# Substitutions at the interface of a minibinder with a universal stress protein

The target is a universal stress protein from Pseudomonadota, or possibly one domain of it. The binding site comprises its C-terminal strand, a neighbouring helix and residues near its N-terminus. All structures and outcomes described here are computed rather than measured, and real binding may differ.

Target sequence: MLKALVPVDGSRTSLRAVEHVIKLARACEPMAVVLVNVQVPPDSWEVQSFLKASEVQAIQDGKGNDAIDAAGHLLDEAGVAYERCVLHGPVAESIVAHAHQAGCDKIVMGARGESLLEEILIGSTTQAVIRVTDIPVTVVK

Starting binder, 67 residues: HRKYYSKKVMARILENNQAYVQEEGNLIIVIIIWKGKSIKGYIDLISKELFLEDEEDIKLLDEMLSQ

A model of the two together, with the target as the first chain:
Amino acid sequence: MLKALVPVDGSRTSLRAVEHVIKLARACEPMAVVLVNVQVPPDSWEVQSFLKASEVQAIQDGKGNDAIDAAGHLLDEAGVAYERCVLHGPVAESIVAHAHQAGCDKIVMGARGESLLEEILIGSTTQAVIRVTDIPVTVVK
Amino acid sequence: HRKYYSKKVMARILENNQAYVQEEGNLIIVIIIWKGKSIKGYIDLISKELFLEDEEDIKLLDEMLSQ
Repeated sequence: MLKALVPVDGSRTSLRAVEHVIKLARACEPMAVVLVNVQVPPDSWEVQSFLKASEVQAIQDGKGNDAIDAAGHLLDEAGVAYERCVLHGPVAESIVAHAHQAGCDKIVMGARGESLLEEILIGSTTQAVIRVTDIPVTVVK
Repeated sequence: HRKYYSKKVMARILENNQAYVQEEGNLIIVIIIWKGKSIKGYIDLISKELFLEDEEDIKLLDEMLSQ
């Protein structure tokens, strides 16, 4: 069984990555999904001055889970097994570290691609993940 | 003109390589990155097979699979 890490942020682009995995699970082989959202710790002095670390984490956990919810719903409807996790830290490094930690075979991410040209527009997060990881990355248009 | 590859080969390719995919109808267009080269293929979602149409892409993929 393949295990795919799928970073999601609530955007349509990230949901297309989830839809692709569902189609591969049906066409190719059984798949398990690890849904992640990465929350970057605030470095704003205003936030750090007024909130405890536990309060910041609770807010970020809420935002992270909201970003995951639509993707989780798609996987539930498709009957594809998944786990979900809100990560905290630098985006690309957190994605890659968690992919290794969870034993993922690949990472599946959305991209911005509106052209039929062979040139693909890739978001900065996706580019950063590709640069950091030796885990195969599938980019979904 | 077309060369078809089994479901096992399709899985091996997707597990081991950087890929770019785009859905078009019942097909997934797949661009596989191997040793800095691009290999274009198609996954037929009905037959569950990978196929390539370009002779140079077929040669590259067959070279990749021989390793």

In the starting complex, binder A19 and V21 lie in a strand that pairs with the backbone of target V137, V139 and K141. The binder's first helix rests against target L2, L24 and C28, and side chains from its strands meet the target helix at H20, K23 and A27. Every substitution is in the binder, and each mutant is made from the running best and compared with it.

## The pairing strand and the loop before it

N17->I/Q18->F alters the loop leading into the pairing strand. Binder N17 grazes target P136 and V137, while Q18 lies against target I130 and V137 and hydrogen-bonds to the V137 backbone. The model suggests that affinity is far lower than before, and the starting design is kept. The mutant cannot be placed reliably on the target. Phenylalanine's inability to make the glutamine hydrogen bond may contribute, but the two substitutions are not separated.

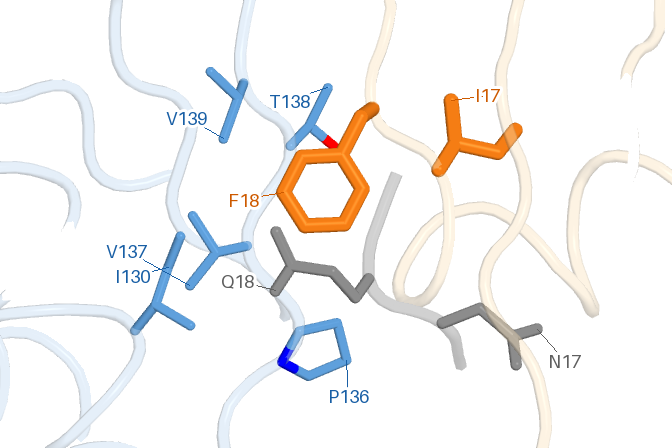
N17->I/Q18->F is overlaid on the earlier pose near target I130, P136 and V137, with old side chains gray, new ones orange and target residues blue. Dashes in these pictures mark polar contacts in a single prediction; the text follows the consensus of the predictions, so the two can differ.

Q22->A shortens a pairing-strand side chain that lies along target K141. This mutant is predicted to underperform the running best by a wide margin. No dependable binding mode emerges, which suggests that the longer glutamine helps secure this end of the paired strands.

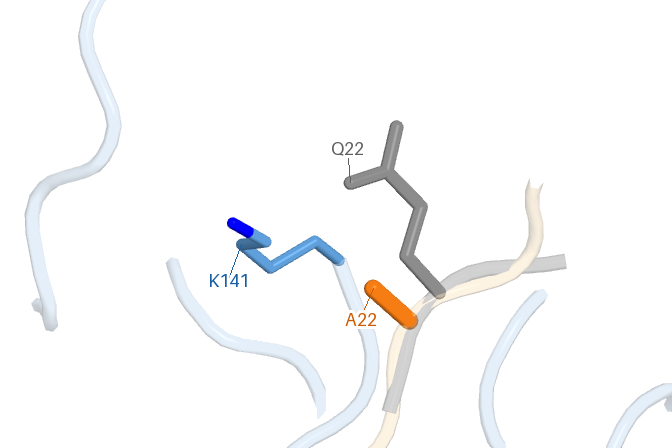
Q22->A is shown beside target K141.

K7->L/A19->S/Q22->S replaces a first-helix lysine that brushes target A27 and C28, the alanine paired with target V137 and V139, and the glutamine against target K141. Incorporating these is expected to reduce affinity greatly. The binder's position is again uncertain. Shortening Q22 could suffice, given the alanine result, although the other substitutions may contribute.

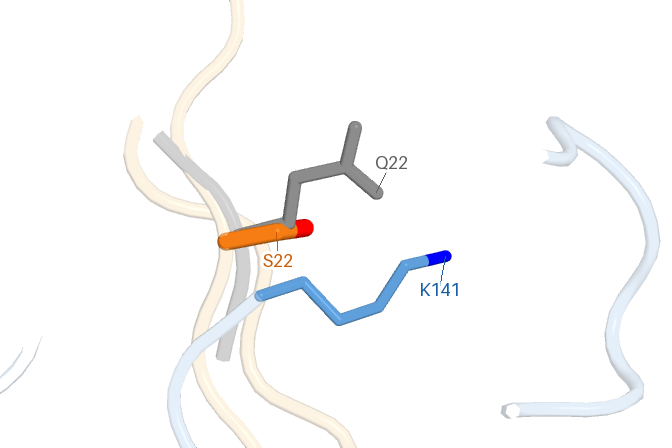
Q22->S is overlaid on the earlier pose next to target K141.

## Contacts along the target helix

I43->F changes a residue in the binder's fourth strand that only just reaches target L24. The result is a large predicted affinity gain, and the mutant becomes the running best. F43 sits against target A27 and C28. These small side chains probably leave a shallow nonpolar surface that an aromatic ring covers better than the shorter, branched isoleucine.

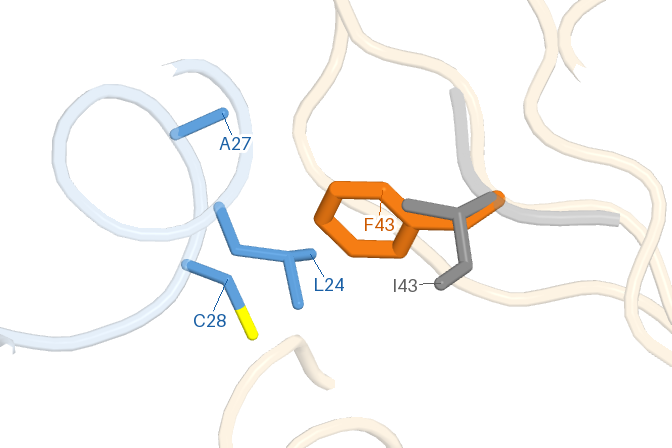
I43->F is shown with target L24, A27 and C28.

N17->F/I28->M/I31->M replaces the loop asparagine near target P136 and V137 and two third-strand isoleucines. Binder I28 contacts target H20, and I31 skims target L116 and L117. Modelled target engagement is sharply reduced, and the mutant is set aside. M28 adds contact with target L24, but F17 remains peripheral and M31 has no consistent partner. The contacts do not explain so large a loss.

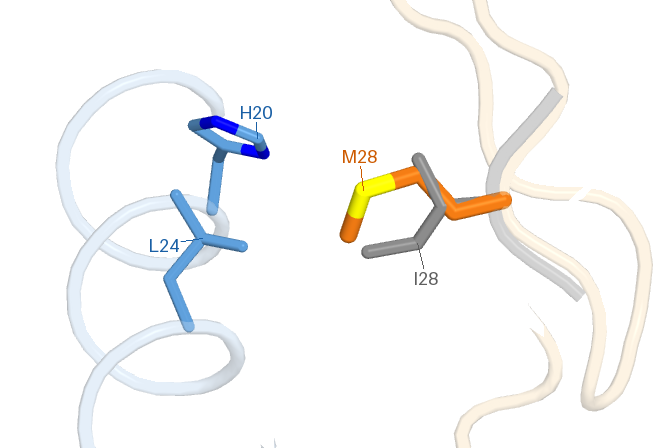
I28->M is shown with target H20 and L24.

K7->M/K48->Y removes two binder lysines: K7, which now rests on target C28, and K48, which meets target A27 from the fifth strand. The model suggests that the pair leaves affinity far lower than before. No reliable complex is obtained, so the cause is unclear, although the loss of two positive charges is a candidate.

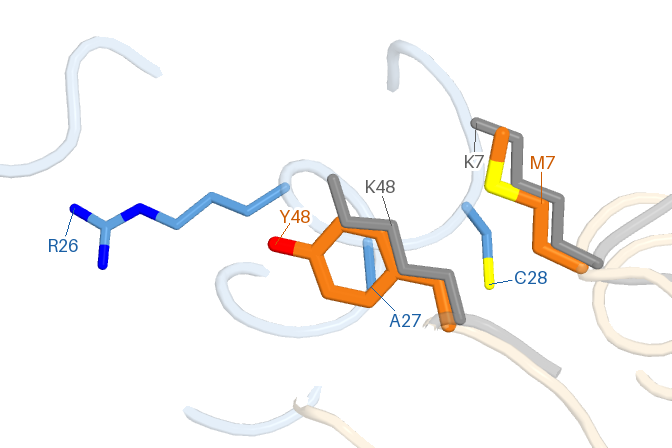
K7->M/K48->Y is shown with target R26, A27 and C28.

## The first helix and the pairing strand

E15->G/A19->T changes a first-helix glutamate, which touches target L2 and sits near the like charge of target E29, and the alanine whose backbone pairs with target V137 and V139. The mutant is predicted to outperform the running best and replaces it. T19 keeps the pairing and adds a hydrogen bond to target T138, while G15 makes only glancing contact with target L2, D105 and P136. Relief of charge repulsion, the new bond and threonine's preference for strands may all help.

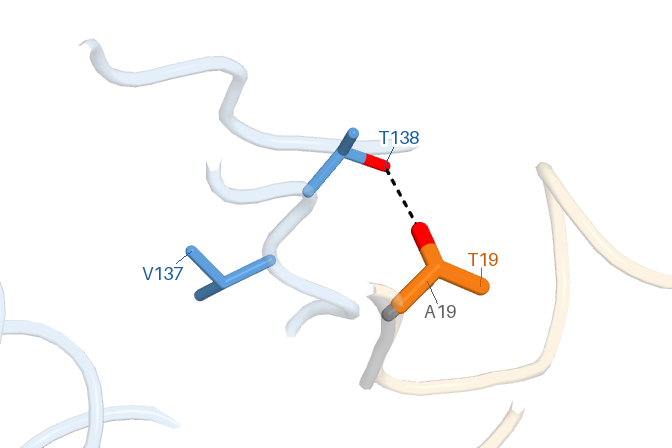
A19->T is shown with target V137 and T138.

T19->I/Y20->F removes the hydroxyl groups of adjacent strand residues. Binder T19 bonds to target T138, and Y20 lies on target I122 and V139. Incorporating both is expected to reduce affinity severely. Backbone pairing persists and F20 keeps the tyrosine's partners, but I19 touches T138 without a hydrogen bond. Leaving that target hydroxyl without its partner is a plausible cost, though a role for F20 is not excluded.

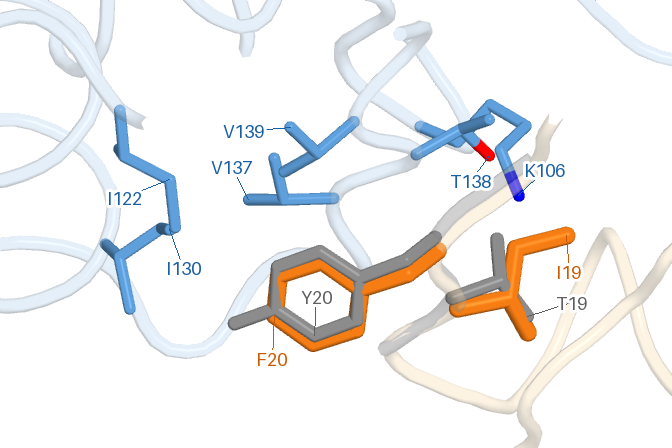
T19->I/Y20->F is shown with target I122, T138 and V139.

Y20->V/F43->Y/L45->V alters the tyrosine on target I122 and V139, the phenylalanine on target A27 and C28, and a loop leucine against target K23. Predicted affinity is near parity, and the running best is retained. V20 contacts target K141 instead, Y43 keeps its ring contacts and hydrogen-bonds to the target A27 backbone, and V45 meets both K23 and A27. Elsewhere, binder I28 gains target K23, binder K7 leaves target C28, and binder Q18 loses its bond to target V137. Gains and losses may roughly cancel.

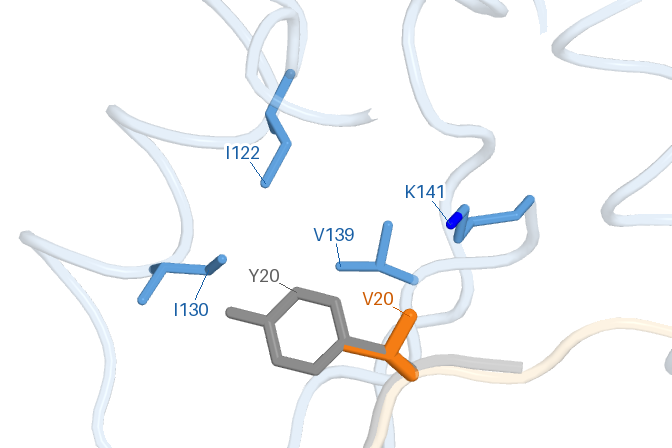
Y20->V is shown with target I122, V139 and K141.

A11->S/G15->R/N17->S changes the first helix and the following loop. Binder A11 touches target E29, G15 grazes target L2, D105 and P136, and N17 grazes target P136 and V137. Computed target engagement improves, and this mutant becomes the running best. S11 hydrogen-bonds to target E29, and the S17 backbone bonds to target K106. R15 forms salt bridges with target E29 and D105, lies along L2 and bonds to the M1 backbone. Binder L14 also gains contact with target L2 and K106. A long, positive side chain seems well suited to the two acids, but its share of the gain is not isolated.

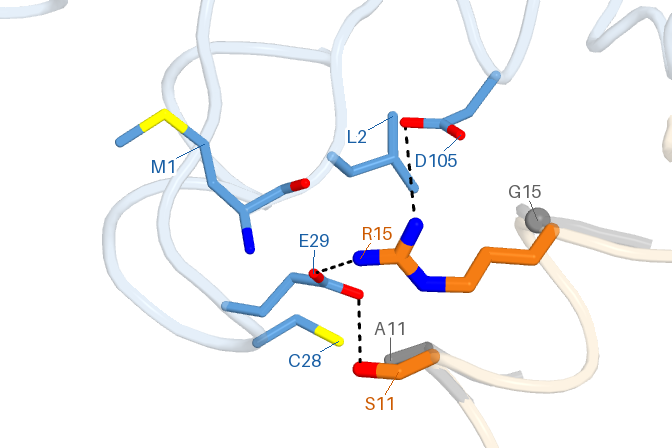
A11->S and G15->R are shown with target M1, L2, E29 and D105.

## Contacts around target K106, C28 and K23

L14->D/R15->T/L45->W replaces the helix leucine against target L2, L24 and K106, the arginine bridging target E29 and D105, and the loop leucine on target K23. The model suggests that affinity falls far below its previous level. D14 forms a salt bridge with target K106 and a hydrogen bond with T138, T15 keeps only target L2, and W45 spreads over target H20, K23, L24 and A27. Binder S17 loses its bond to K106, and binder I28 leaves H20. The new contacts apparently cannot offset the lost leucine packing and arginine salt bridges.

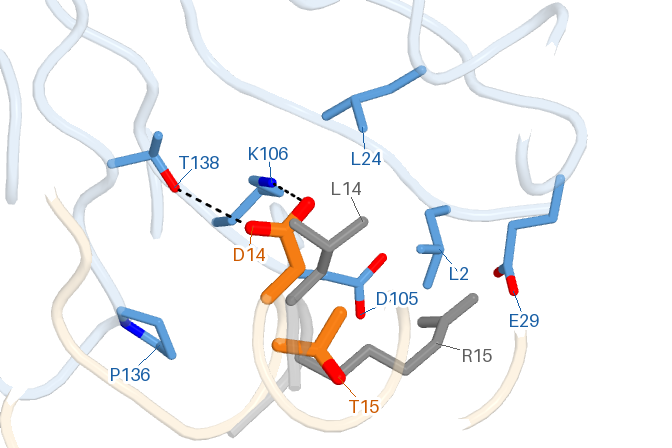
L14->D and R15->T are shown with target L2, L24, E29, D105 and K106.

K7->Y exchanges the lysine on target C28 for an aromatic residue. The mutant is predicted to underperform the running best. Y7 still contacts C28, but binder L14 no longer rests on target L2. The ring may nudge the first helix, or the lysine's charge may be useful in itself.

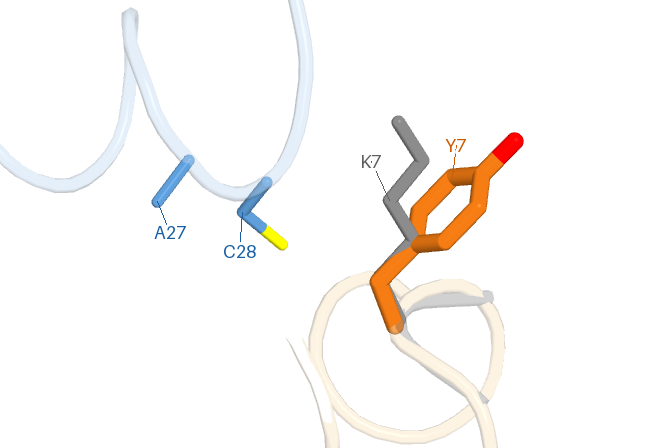
K7->Y is shown with target A27 and C28.

E23->F/I28->L changes the pairing-strand glutamate that forms a salt bridge with target K23 and the isoleucine against target H20. Incorporating the pair is expected to reduce affinity greatly. F23 touches target H20 and K23, and L28 keeps H20, while binder L14 and L45 lose target L2 and K23, respectively. The missing salt bridge is a likely cost, although altered branching at binder position 28 could also matter.

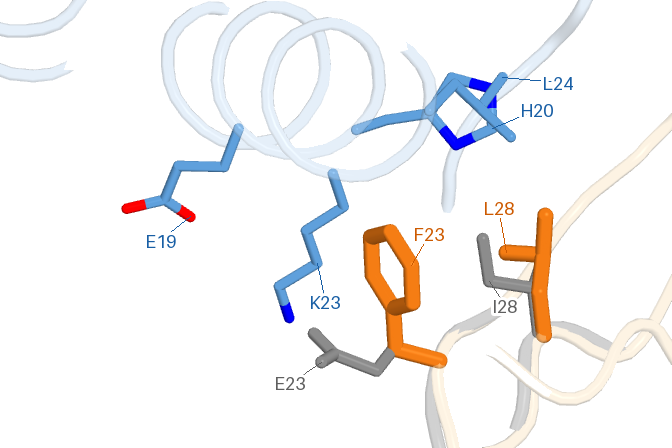
E23->F/I28->L is shown with target H20, K23 and L24.

R15->N/E23->Q/K48->F neutralizes the arginine paired with target E29 and D105, the glutamate paired with target K23, and the lysine on target A27. The result is a large predicted affinity loss. N15 retains only target L2, Q23 contacts and hydrogen-bonds to target K23, and F48 stays on target A27. Binder L14 loses its packing against target L2 and K106, and binder S17 its bond to K106. Neutral amides appear to be poor replacements for the salt-bridging residues, though no substitution is isolated.

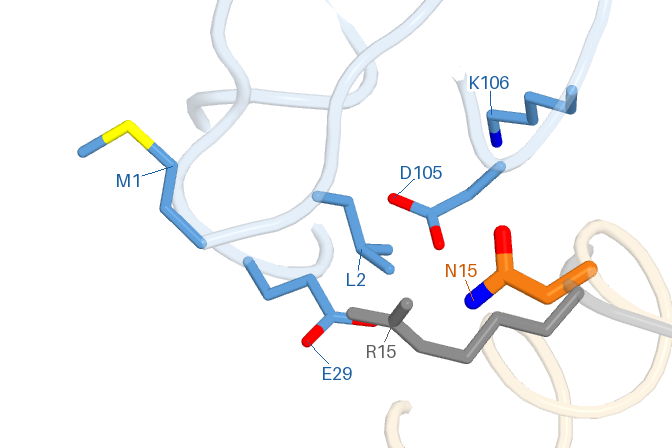
R15->N is shown with target M1, L2, E29 and D105.

## Side chains facing target E29 and T138

K7->V/S11->K/T19->Y replaces the lysine on target C28, the serine bonded to target E29 and the threonine bonded to target T138. Modelled target engagement is greatly reduced relative to the running best. The binder has no trustworthy placement, so new contacts cannot be assigned. Tyrosine may crowd the paired strands, and either helix substitution could add to the loss.

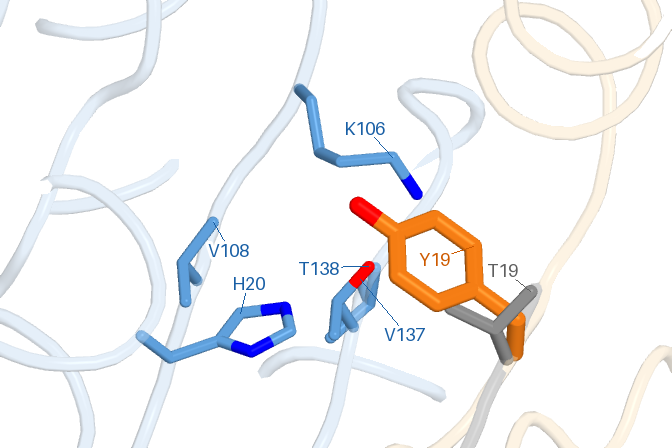
T19->Y is overlaid on the earlier pose near target K106, V137 and T138.

T19->W changes only the threonine that pairs with target V137 and V139 and bonds to T138. The model suggests that this leaves affinity far lower than before. W19 merely brushes target V139, the hydrogen bonds at this position disappear, and binder R15 loses its bond to target M1. The indole is probably too bulky to let the two backbones meet here.

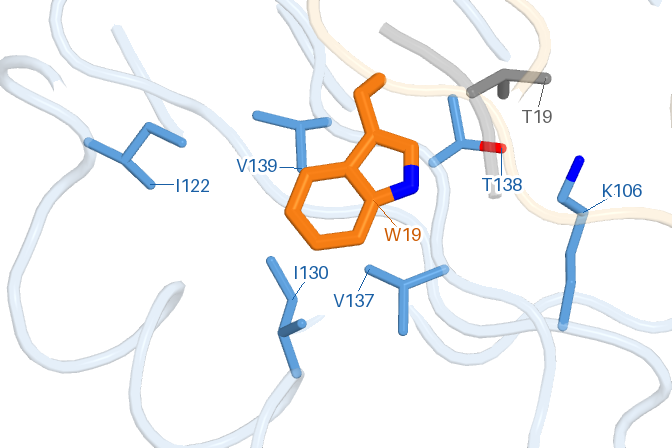
T19->W is shown with target V137, T138 and V139.

## The complete interface

The best design overall is the A11->S/G15->R/N17->S mutant, which differs from the starting binder by A11->S/E15->R/N17->S/A19->T/I43->F. It is predicted to bind far better than the start, and its interface is modelled with confidence.

Final binder: HRKYYSKKVMSRILRNSQTYVQEEGNLIIVIIIWKGKSIKGYFDLISKELFLEDEEDIKLLDEMLSQ

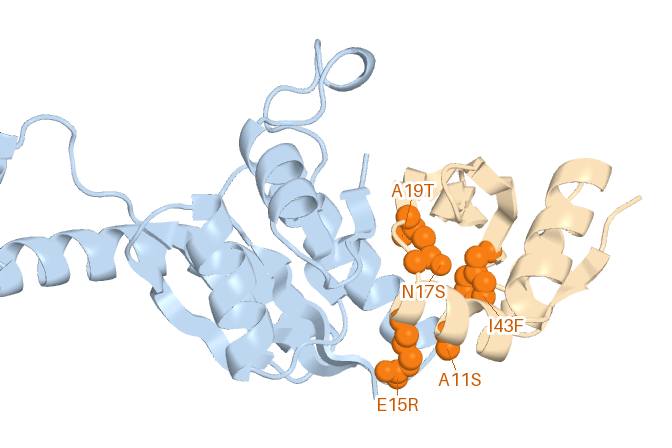
The final complex is shown with the target pale blue, the binder pale orange and the side chains that differ from the start as orange spheres.

The predictions favor a binder that pairs a strand with target V137 to K141 through the backbone of binder positions 19 and 21. Threonine suits position 19, being compact and able to bond to target T138, and glutamine at 22 appears important against target K141. On the target helix, the predictions favor an aromatic ring at binder position 43 over A27 and C28, with leucine at 14 spanning target L2, L24 and K106. Around these contacts, the favored binder residues complement the target's charges: arginine at 15 for E29 and D105, serine at 11 as a hydrogen-bond donor to E29, and glutamate at 23 for K23. Serine at 17 and lysine at 7 complete the preferred set.

Single substitutions argue against tryptophan at binder position 19, alanine at 22 and tyrosine at 7. Combined substitutions argue, less directly, against large hydrophobic residues at 17, acids at 14 or 15, and removal of the salt bridges at 15 and 23. Added bulk is generally disfavored in these predictions when it comes at the expense of strand pairing or matched charges.